The target was a carboxymuconolactone decarboxylase-like domain-containing protein from Pseudomonas.

Target sequence: MFSARNIDAEQLAPVAPSLLPLDQAREADRVERVNAAVGSVAPGLVEFTTKALFRDLWLRPGLAPRDRSLITVSSLVANGQTGQVGYHLGRAMDNGLSQTEAAEMITQLAFYAGWPHAFSAVPVFKEVFSQRAPG

Starting nanobody (VHH) sequence, numbered sequentially along the chain: QVQLVESGGGLVQAGGTLKLSCAASGSISSIFRMAWYRQAPGKQRELVASIYNNGKTKYADSVKGRFTISKDNAENTLYLRMNSLKPEDTAVYYCKALLRTEFYSADYWGQGTQVTVSS

Modelled complex:
């Protein structure tokens, strides 16, 4: 005879999705940099993107950080937003995207986002790879 | 919103040494890369050396082993130590900073400093 264990209502209650852990040092550095550049003009923009984007959306477990980065970099390249590609490619590589995989990503994007946008992003990829090269 | 002020240029004989300085001010915590470029008369501006915010350096082949780029983070000053100078190194030398955040990138240039190497 099997007896059902009595599970209290608190154990069965819907649990809000837990966010992934925040890298405190990397996030503090990001906020310092953006605040120095943007904060005097648009402090509300810094505040809302910090709270909603980098400390909530980026930390949701429904996509791995690497996959979120692939989507983000792909969108930036496809829209010709090369000014934001450098930071987000660096973040992608911090999240586990290899240099080889990044090269495959830009190659793929040439066929779906257009050759001019893909080629315009190549110098930015080169700079990010150069900063991170062994030696 | 970064200002760059170069100094240390001048006239030197071949084989000599010079040290260039570039003092940075303003939004300096956003700097991703600093670099020295040079432009000889009638030629395009060319990269000489770079230093990234993580300390990684790169050099043009023509200056490897002779020039050293460095940065003093406490003084926010970029240096270029130039040894074994040749007449071919004669140029105006420019300091450049690349700022990078998740929202934008921007380049800033100094006014340049003249280096003349006599034979």
């Amino acid at each position: 005879m099997f007896s059902a264990r009595n599970i209290d209502a608190e154990q069965l209650a819907p649990v809000a999705p837990s966010l992934l852990p925040l890298d405190q040092a990397r996030e503090a550095d990001r906020v310092e940099r953006v605040n120095a550049a943007v904060g005097s003009v648009a402090p509300g923009l810094v505040e809302f993107t910090t709270k909603a984007l980098f400390r909530d959306l980026w930390l949701r477990p429904g996509l791995a950080p690497r996959d979120r980065s692939l989507i983000t970099v792909s969108s930036l390249v496809a829209n010709g937003q090369t000014g934001q590609v450098g930071y987000h490619l660096g973040r992608a590589m911090d999240n586990g995207l290899s240099q080889t995989e990044a090269a495959e990503m830009i190659t793929q994007l040439a066929f779906y986002a257009g050759w001019p946008h893909a080629f315009s992003a190549v110098p930015v990829f080169k700079e990010v790879f150069s900063q991170r090269a062994p030696g | 919103q970064v200002q760059l002020v170069e100094s240390g240029g001048g006239l030197v004989q071949a084989g000599g040494t010079l040290k260039l300085s570039c003092a940075a001010s303003g939004s300096i915590s956003s700097i991703f890369r600093m670099a020295w470029y040079r432009q000889a008369p009638g030629k395009q501006r060319e990269l000489v050396a770079s230093i990234y915010n993580n300390g990684k350096t790169k050099y043009a082949d023509s200056v490897k082993g002779r020039f050293t780029i460095s940065k003093d983070n406490a003084e926010n000053t970029l240096y270029l130590r130039m040894n074994s100078l040749k007449p071919e190194d004669t140029a105006v030398y420019y300091c450049k900073a690349l700022l990078r955040t998740e929202f934008y990138s921007a380049d800033y240039w100094g006014q340049g400093t003249q280096v003349t190497v006599s034979s």

All structures and binding effects described here were predicted by computation, and none was measured in a laboratory.

In trial 1, Ser29Asn/Asn53Leu was strongly disfavored by the calculation relative to the parent (the best design so far, here the starting one). Binder Ser29, in CDR1, had only grazed target Glu32, Arg33 and Ala36, while binder Asn53, in CDR2, had hydrogen-bonded to target Gln131. A leucine side chain cannot make that bond, which may have contributed, but the variant could not be reliably placed on the target. Both substitutions were dropped.

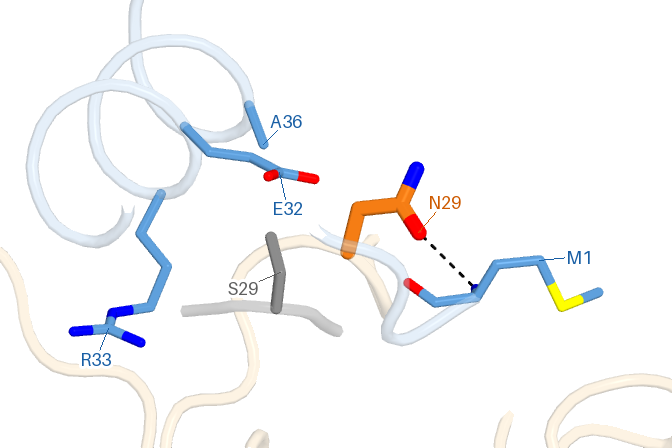
Ser29Asn is shown near target Glu32, Arg33 and Ala36, with the old side chain gray, the new one orange and target residues blue. Dashes in these pictures mark polar contacts in a single prediction; the text counts only contacts that most of the models share.

Trial 2, Arg33Val/Asn53Leu, lowered predicted affinity sharply and was discarded. In CDR1, binder Arg33 had packed against target Glu127 and formed a salt bridge with it, whereas the short, uncharged valine made no lasting contact. Binder Leu53 lacked the hydrogen bond to target Gln131 and merely brushed target Asp29 and Arg33. Binder Arg100 took up a salt bridge with target Glu127, but binder Tyr52 and Asn54 lost their packing on target Ser130 and Gln131, respectively. Hydrophobic replacements apparently loosened the hold on this polar helix.

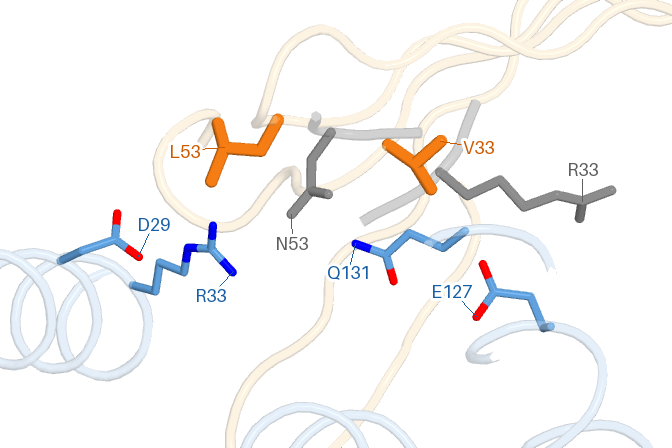
Arg33Val and Asn53Leu are shown with target Asp29, Arg33, Glu127 and Gln131.

The calculation strongly disfavored Asn53Gln/Ser105Asn in trial 3, and the parent was kept. Binder Ser105, in CDR3, had hydrogen-bonded to the backbone of target Gly83 through both its main chain and its side chain. The substitutions preserved polarity but enlarged the side chains, so the bonds to target Gly83 and Gln131 may depend on short ones. No dependable model of the complex was obtained to check this.

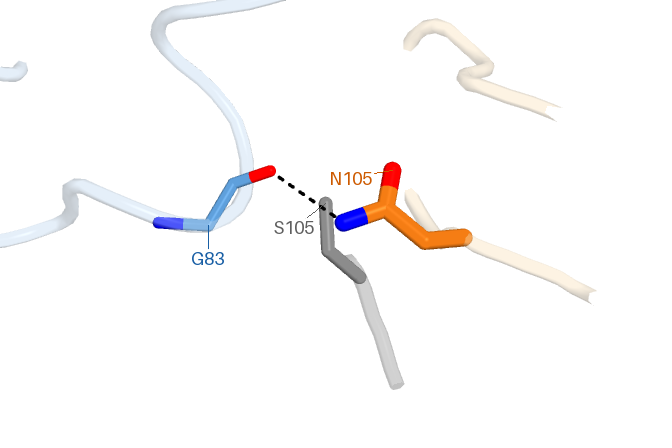
Ser105Asn is shown beside target Gly83.

With Ser27Val/Tyr52His, in trial 4, predicted affinity fell steeply, and neither substitution was retained. Binder Ser27, in CDR1, had hydrogen-bonded to the backbone of target Ala36. Binder Tyr52, in CDR2, had hydrogen-bonded to target Glu127 and lain against Glu127, Ser130 and Gln131. Valine has no hydroxyl and histidine has less reach than tyrosine, but the variant's position was too uncertain to show whether either difference mattered.

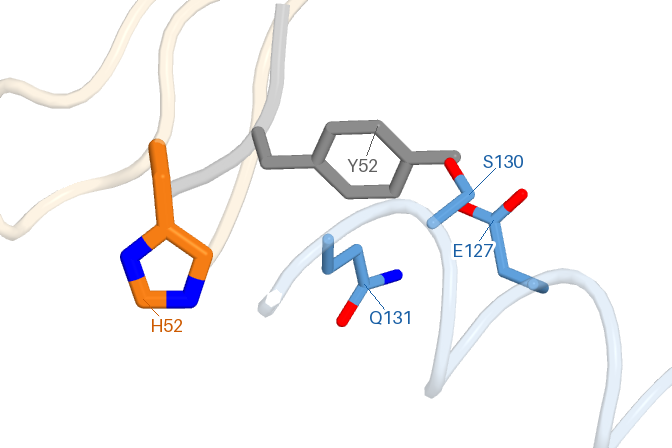
Tyr52His is shown with target Glu127, Ser130 and Gln131.

Lys58Asn/Arg100Pro, in trial 5, was also set aside after a large decrease in predicted affinity. Binder Lys58, in CDR2, had made only marginal contact with target Ser130, while binder Arg100, in CDR3, had rested on target Gly86 and Tyr87. Proline removes a long side chain and constrains the backbone, so it may have distorted CDR3. The calculation gave no reliable binding mode.

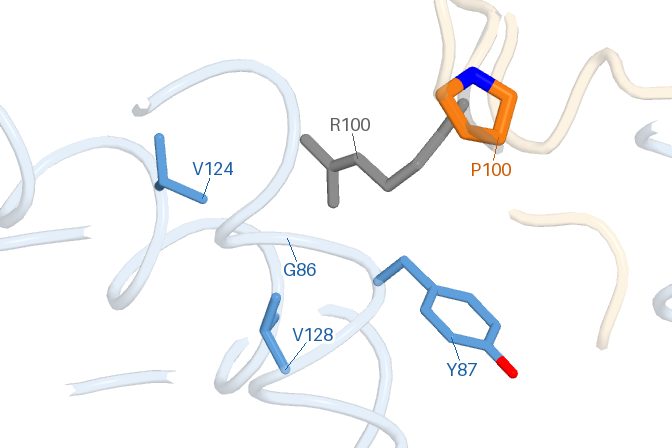
Arg100Pro is shown with the variant overlaid on the parent's pose, near target Gly86, Tyr87, Val124 and Val128.

In trial 6, Arg33Gln/Tyr52Ser left predicted affinity essentially unchanged, so the parent stood. The salt bridge and hydrogen bond from these positions to target Glu127 disappeared. Binder Gln33 instead packed against and hydrogen-bonded to target Gln131, and binder Ser52 made no persistent contact. CDR1 also rearranged: binder Ser27 and Ser30 lost their hydrogen bonds to the target backbone, Ser30 settled against target Ala36 and Ala37, and binder Phe32 moved from target Gln131 to target Arg33. The new contacts seemingly compensated, suggesting that the original bonds to target Glu127 were replaceable.

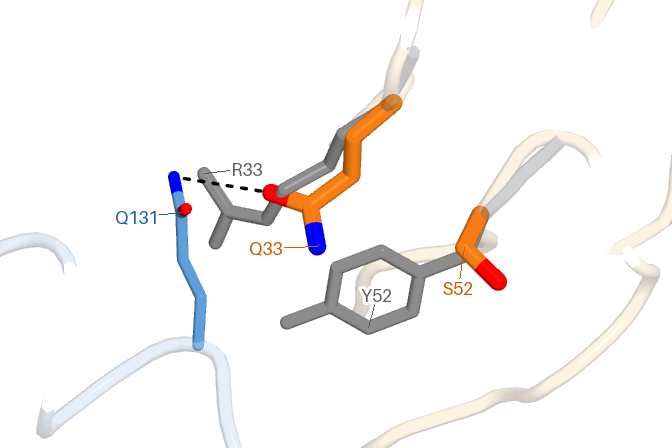
Arg33Gln and Tyr52Ser are shown near target Gln131, with the parent overlaid on the new pose.

Trial 7 introduced Asn53Trp/Glu102Phe, which the calculation disfavored by a wide margin, leaving the parent in place. Binder Glu102, in CDR3, had formed a salt bridge with target Arg30 while packing against target Arg30, Val34, Phe54 and Tyr87. Phenylalanine might suit the nonpolar neighbors but cannot pair with the arginine's charge, and tryptophan is much bulkier than the asparagine that had bonded to target Gln131. Either change could have been responsible, and no trustworthy pose emerged.

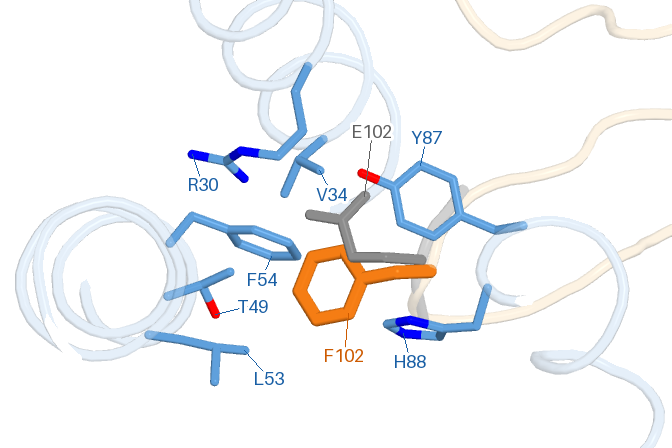
Glu102Phe is shown among target residues including Arg30, Val34, Phe54 and Tyr87.

Predicted affinity increased with Ile31Phe/Tyr104Phe in trial 8, and this variant became the parent. Binder position 31, in CDR1, had no stable target contact with either side chain. In CDR3, binder Tyr104 had packed against target Ala37 and Val38, and Phe104 kept only the contact with Ala37. Binder Ser30 gained packing on target Arg33, but binder Ser27 and Ser30 lost their hydrogen bonds to the target backbone, and binder Arg100 lost contact with target Tyr87. These contacts did not explain the gain, which could not be assigned to either substitution.

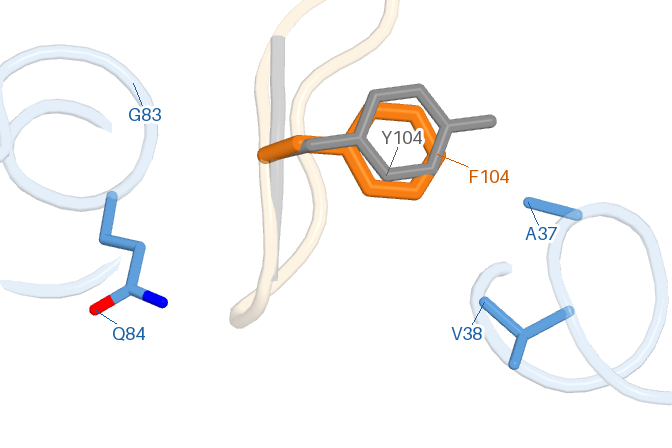
Tyr104Phe is shown with target Ala37, Val38, Gly83 and Gln84.

Arg33Leu/Tyr52Lys, in trial 9, was heavily disfavored by the calculation and was not carried forward. Leucine could reproduce neither the salt bridge of binder Arg33 with target Glu127 nor the alternative hydrogen bond seen with glutamine. A lysine in place of binder Tyr52 might in principle have paired with that glutamate, but no well-defined complex was predicted. As in trial 2, losing polarity at binder position 33 was a plausible, unisolated cause.

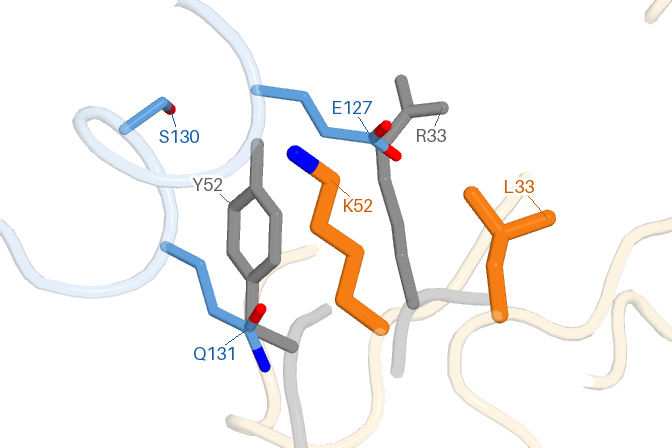
Arg33Leu and Tyr52Lys are shown with target Glu127, Ser130 and Gln131.

In trial 10, Arg100Tyr/Phe103Met was favored by the calculation and became the new parent. Where binder Arg100 had packed only on target Gly86, Tyr100 also reached target Tyr87 and Glu127. Binder Phe103 had contacted target Val34 and Thr49; Met103 added target Val38 and Leu45, and its backbone hydrogen-bonded to target Gln84. Binder Phe32 and Leu98 gained packing on target Val128 and Glu127, respectively, while binder Tyr52 stopped packing on Glu127. A broad aromatic ring and a flexible nonpolar chain suit these helical surfaces, and fuller packing probably underlay the gain, although the substitutions were not tested separately.

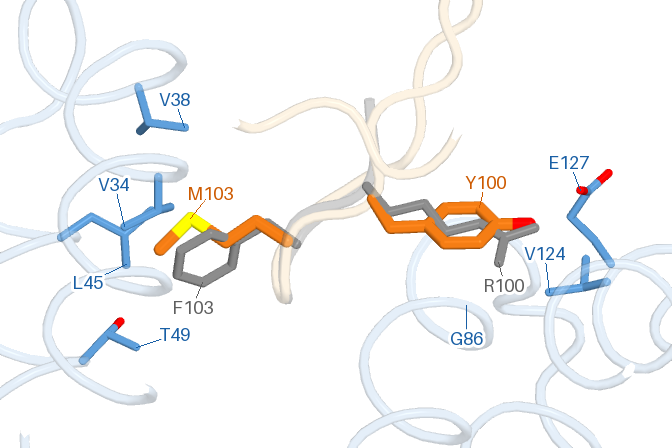
Arg100Tyr and Phe103Met are shown with target Val34, Val38, Leu45, Thr49, Gly86 and Glu127.

Trial 11, Thr101Asp/Met103Phe, decreased predicted affinity and was not adopted. Binder Thr101, in CDR3, had only skimmed target Arg33, Gly83 and Tyr87. Asp101 formed a salt bridge with target Arg33, as did binder Glu102, and binder Tyr100 gained contact with target Val128. However, binder Phe103 did not reach target Val38 or Leu45, and binder Glu102 lost its packing on target Val34. The added charge pairs apparently failed to make up for poorer nonpolar packing in this combination.

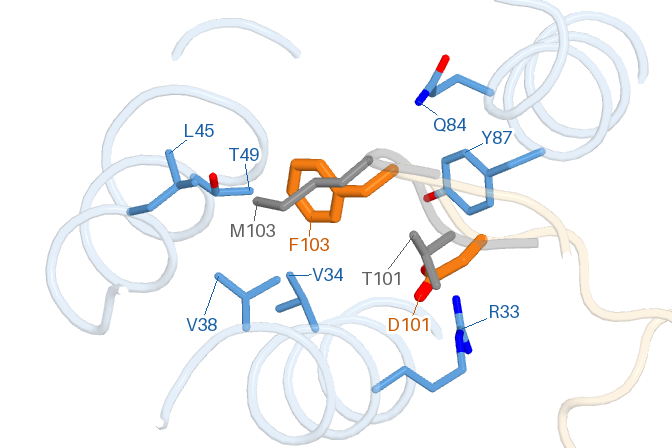
Thr101Asp and Met103Phe are shown with target residues including Arg33, Val34, Val38, Leu45 and Thr49.

Tyr100Arg/Thr101Gly produced a large drop in predicted affinity in trial 12, and the parent was retained. The pair removed the ring that had lain against target Gly86, Tyr87 and Glu127 and placed a flexible glycine next door. Lost packing and a looser CDR3 were both possible causes, as the variant's placement remained unresolved.

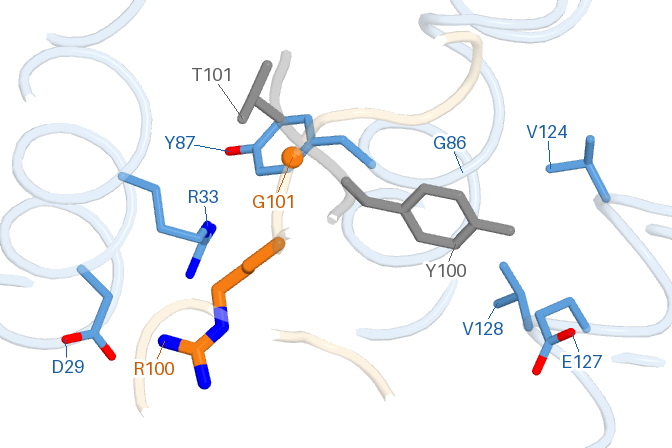
Tyr100Arg and Thr101Gly are shown with the variant overlaid on the parent's pose, near target Arg33, Gly86, Tyr87 and Glu127.

The calculation likewise strongly disfavored Phe32Leu/Thr101Gly in trial 13, and both changes were dropped. Binder Phe32, in CDR1, had spanned target Glu127, Val128 and Gln131, a surface that the smaller leucine may cover less well. Glycine at binder position 101 was shared with trial 12 and could also have been responsible. Again, no reliable complex was available to distinguish them.

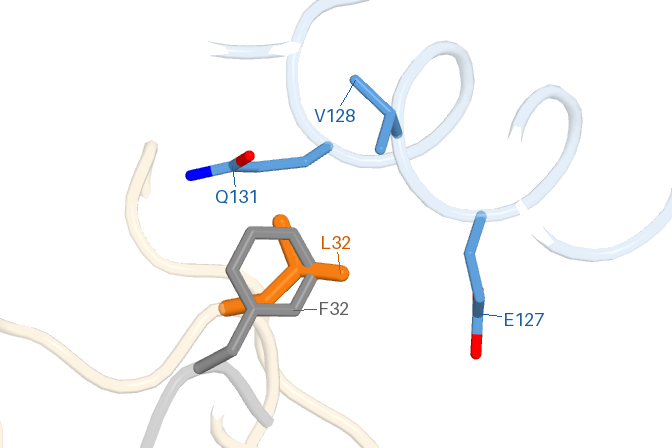
Phe32Leu is shown with target Glu127, Val128 and Gln131.

In trial 14, Ser30Gly/Tyr100Arg reduced predicted affinity, so the parent remained. Binder Ser30 had packed against target Arg33, which Gly30 hardly reached. Binder Arg100 kept contact with target Gly86 but not with Tyr87 or Glu127. The packing of binder Phe32 on target Val128 and of binder Leu98 on target Glu127 also vanished, while binder Tyr52 and Thr101 gained packing on target Glu127 and Arg33, respectively. This reversed several changes from trial 10, suggesting that binder Tyr100 supported its neighbors' contacts, although the glycine may have shared in the loss.

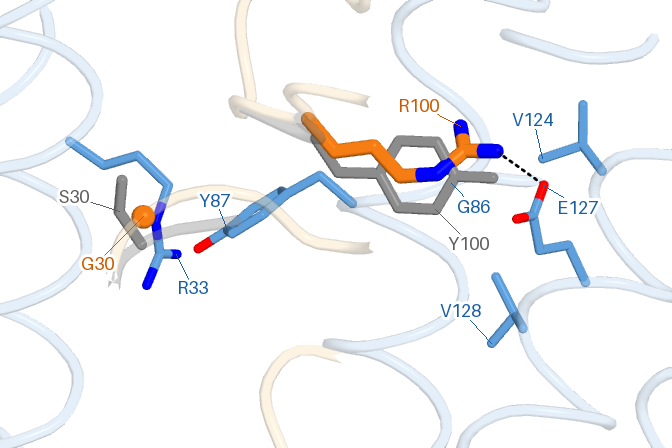
Ser30Gly and Tyr100Arg are shown with target residues including Arg33, Gly86, Tyr87 and Glu127.

Predicted affinity fell sharply with Tyr52Arg/Phe104Leu in trial 15, and the variant was discarded. The pair removed the rings of binder Tyr52, which had bonded to target Glu127 and packed on target Ser130 and Gln131, and binder Phe104, which had rested on target Ala37. As in trial 9, a positive charge near the glutamate did not rescue the combination. Without a credible pose, the cause remained open.

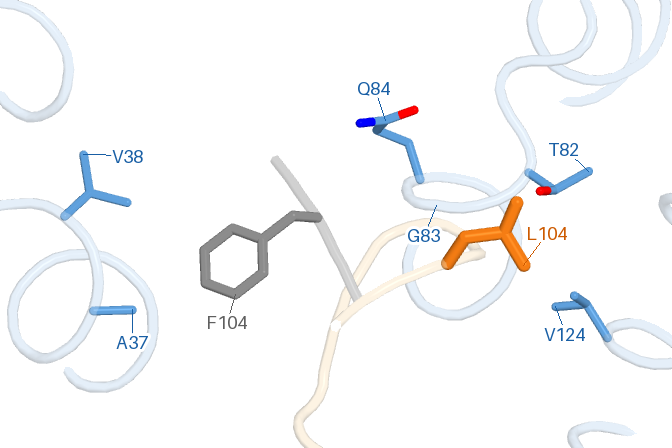
Phe104Leu is shown with the variant overlaid on the parent's pose, near target Ala37, Val38, Gly83 and Gln84.

Trial 16, Ser30Gln/Thr101Arg, was strongly disfavored by the calculation and left the parent unchanged. Both binder positions had lain close to target Arg33, and both received longer side chains. Crowding, or repulsion between the new arginine and the target's, may have disturbed the fit, but the variant's orientation could not be established.

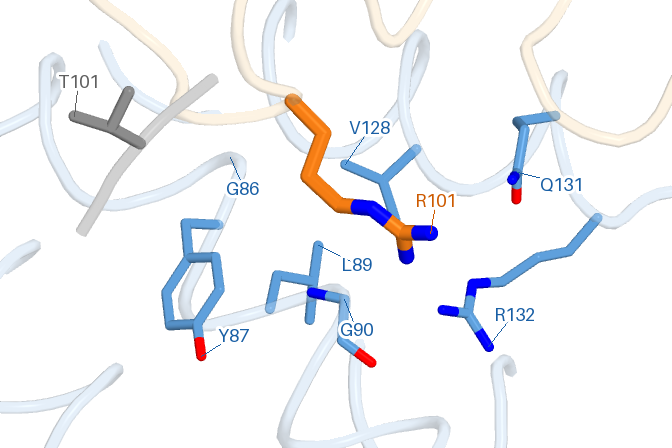
Thr101Arg is shown with the variant overlaid on the parent's pose, near target Gly86, Tyr87, Val128, Gln131 and Arg132.

Lys56Tyr/Thr101Ile, in trial 17, made no appreciable difference to predicted affinity and was not adopted. Binder Lys56, in CDR2, had hydrogen-bonded to the backbone of target Ser130 and Ala133. Tyr56 instead lay against target Arg132, Ala133 and Pro134, where the helix gives way to a loop. Binder Lys58 picked up a hydrogen bond to the backbone of target Ser130 and packed on target Gly135. Binder Ile101, branched like threonine, packed on target Arg33. The exchanged contacts appeared roughly equivalent overall.

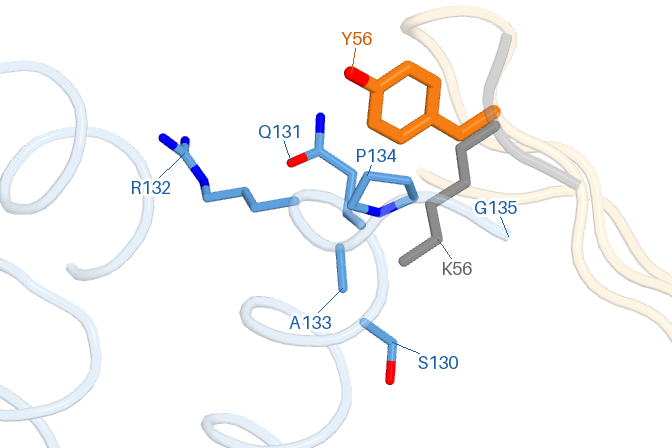
Lys56Tyr is shown with target Ser130, Gln131, Arg132, Ala133, Pro134 and Gly135.

In trial 18, Met103Phe/Phe104Tyr was neither favored nor disfavored by the calculation, and the parent was kept. Binder Phe103 matched the methionine's packing on target Val34, Val38, Leu45 and Thr49 and preserved the backbone hydrogen bond to target Gln84. Binder Tyr104 rested on target Ala37, as phenylalanine had. Phenylalanine could therefore fill the patch at position 103, suggesting that the earlier gains owed more to the changes at binder positions 31 and 100 than to these two.

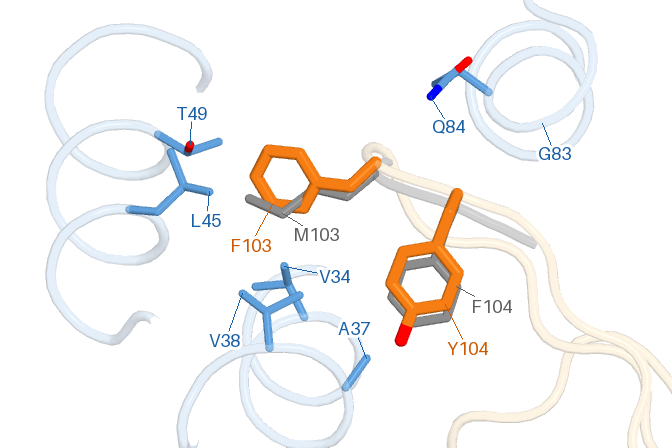
Met103Phe and Phe104Tyr are shown with target Val34, Ala37, Val38, Leu45, Thr49 and Gln84.

The best design was that of trial 10, carrying Ile31Phe/Arg100Tyr/Phe103Met/Tyr104Phe. Its interface was modelled with confidence, and its predicted affinity was far higher than that of the starting design.

Final nanobody sequence: QVQLVESGGGLVQAGGTLKLSCAASGSISSFFRMAWYRQAPGKQRELVASIYNNGKTKYADSVKGRFTISKDNAENTLYLRMNSLKPEDTAVYYCKALLYTEMFSADYWGQGTQVTVSS

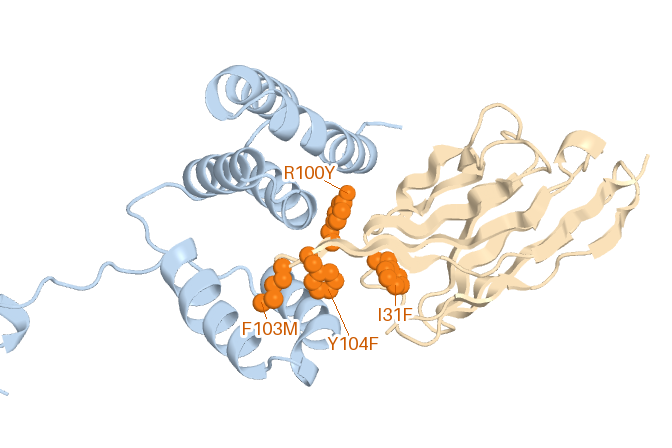
The whole final complex is shown with the target pale blue, the binder pale orange and the side chains that differ from the start as orange spheres.

Overall, the predictions favored a binder whose CDR3 packed closely against the target's helices. The preferred arrangement had tyrosine at binder position 100 against target Gly86, Tyr87 and Glu127, and methionine or phenylalanine at 103 filling the patch of target Val34, Val38, Leu45 and Thr49. It also kept a glutamate at binder position 102 paired with target Arg30, an aromatic ring at 104 on target Ala37, and a small serine at 105 bonded to target Gly83.

Along the target helix bearing Glu127 and Gln131, the predictions favored retaining binder Phe32 for packing, and Arg33, Tyr52, Asn53 and Asn54 for polar contacts, although Gln33 with Ser52 was tolerated. Binder Phe31 belonged to a favored pair despite having no steady contact, and position 56 accepted lysine or tyrosine.

The disfavored combinations included those with aliphatic residues at binder position 33, any tested replacement of Asn53, histidine or a basic residue at 52, proline or a return to arginine at 100, and glycine, aspartate or arginine at 101. Because every trial paired substitutions, these individual preferences remained inferences. Taken together, the predictions favored preserving close packing and existing polar partners over adding charge at their expense.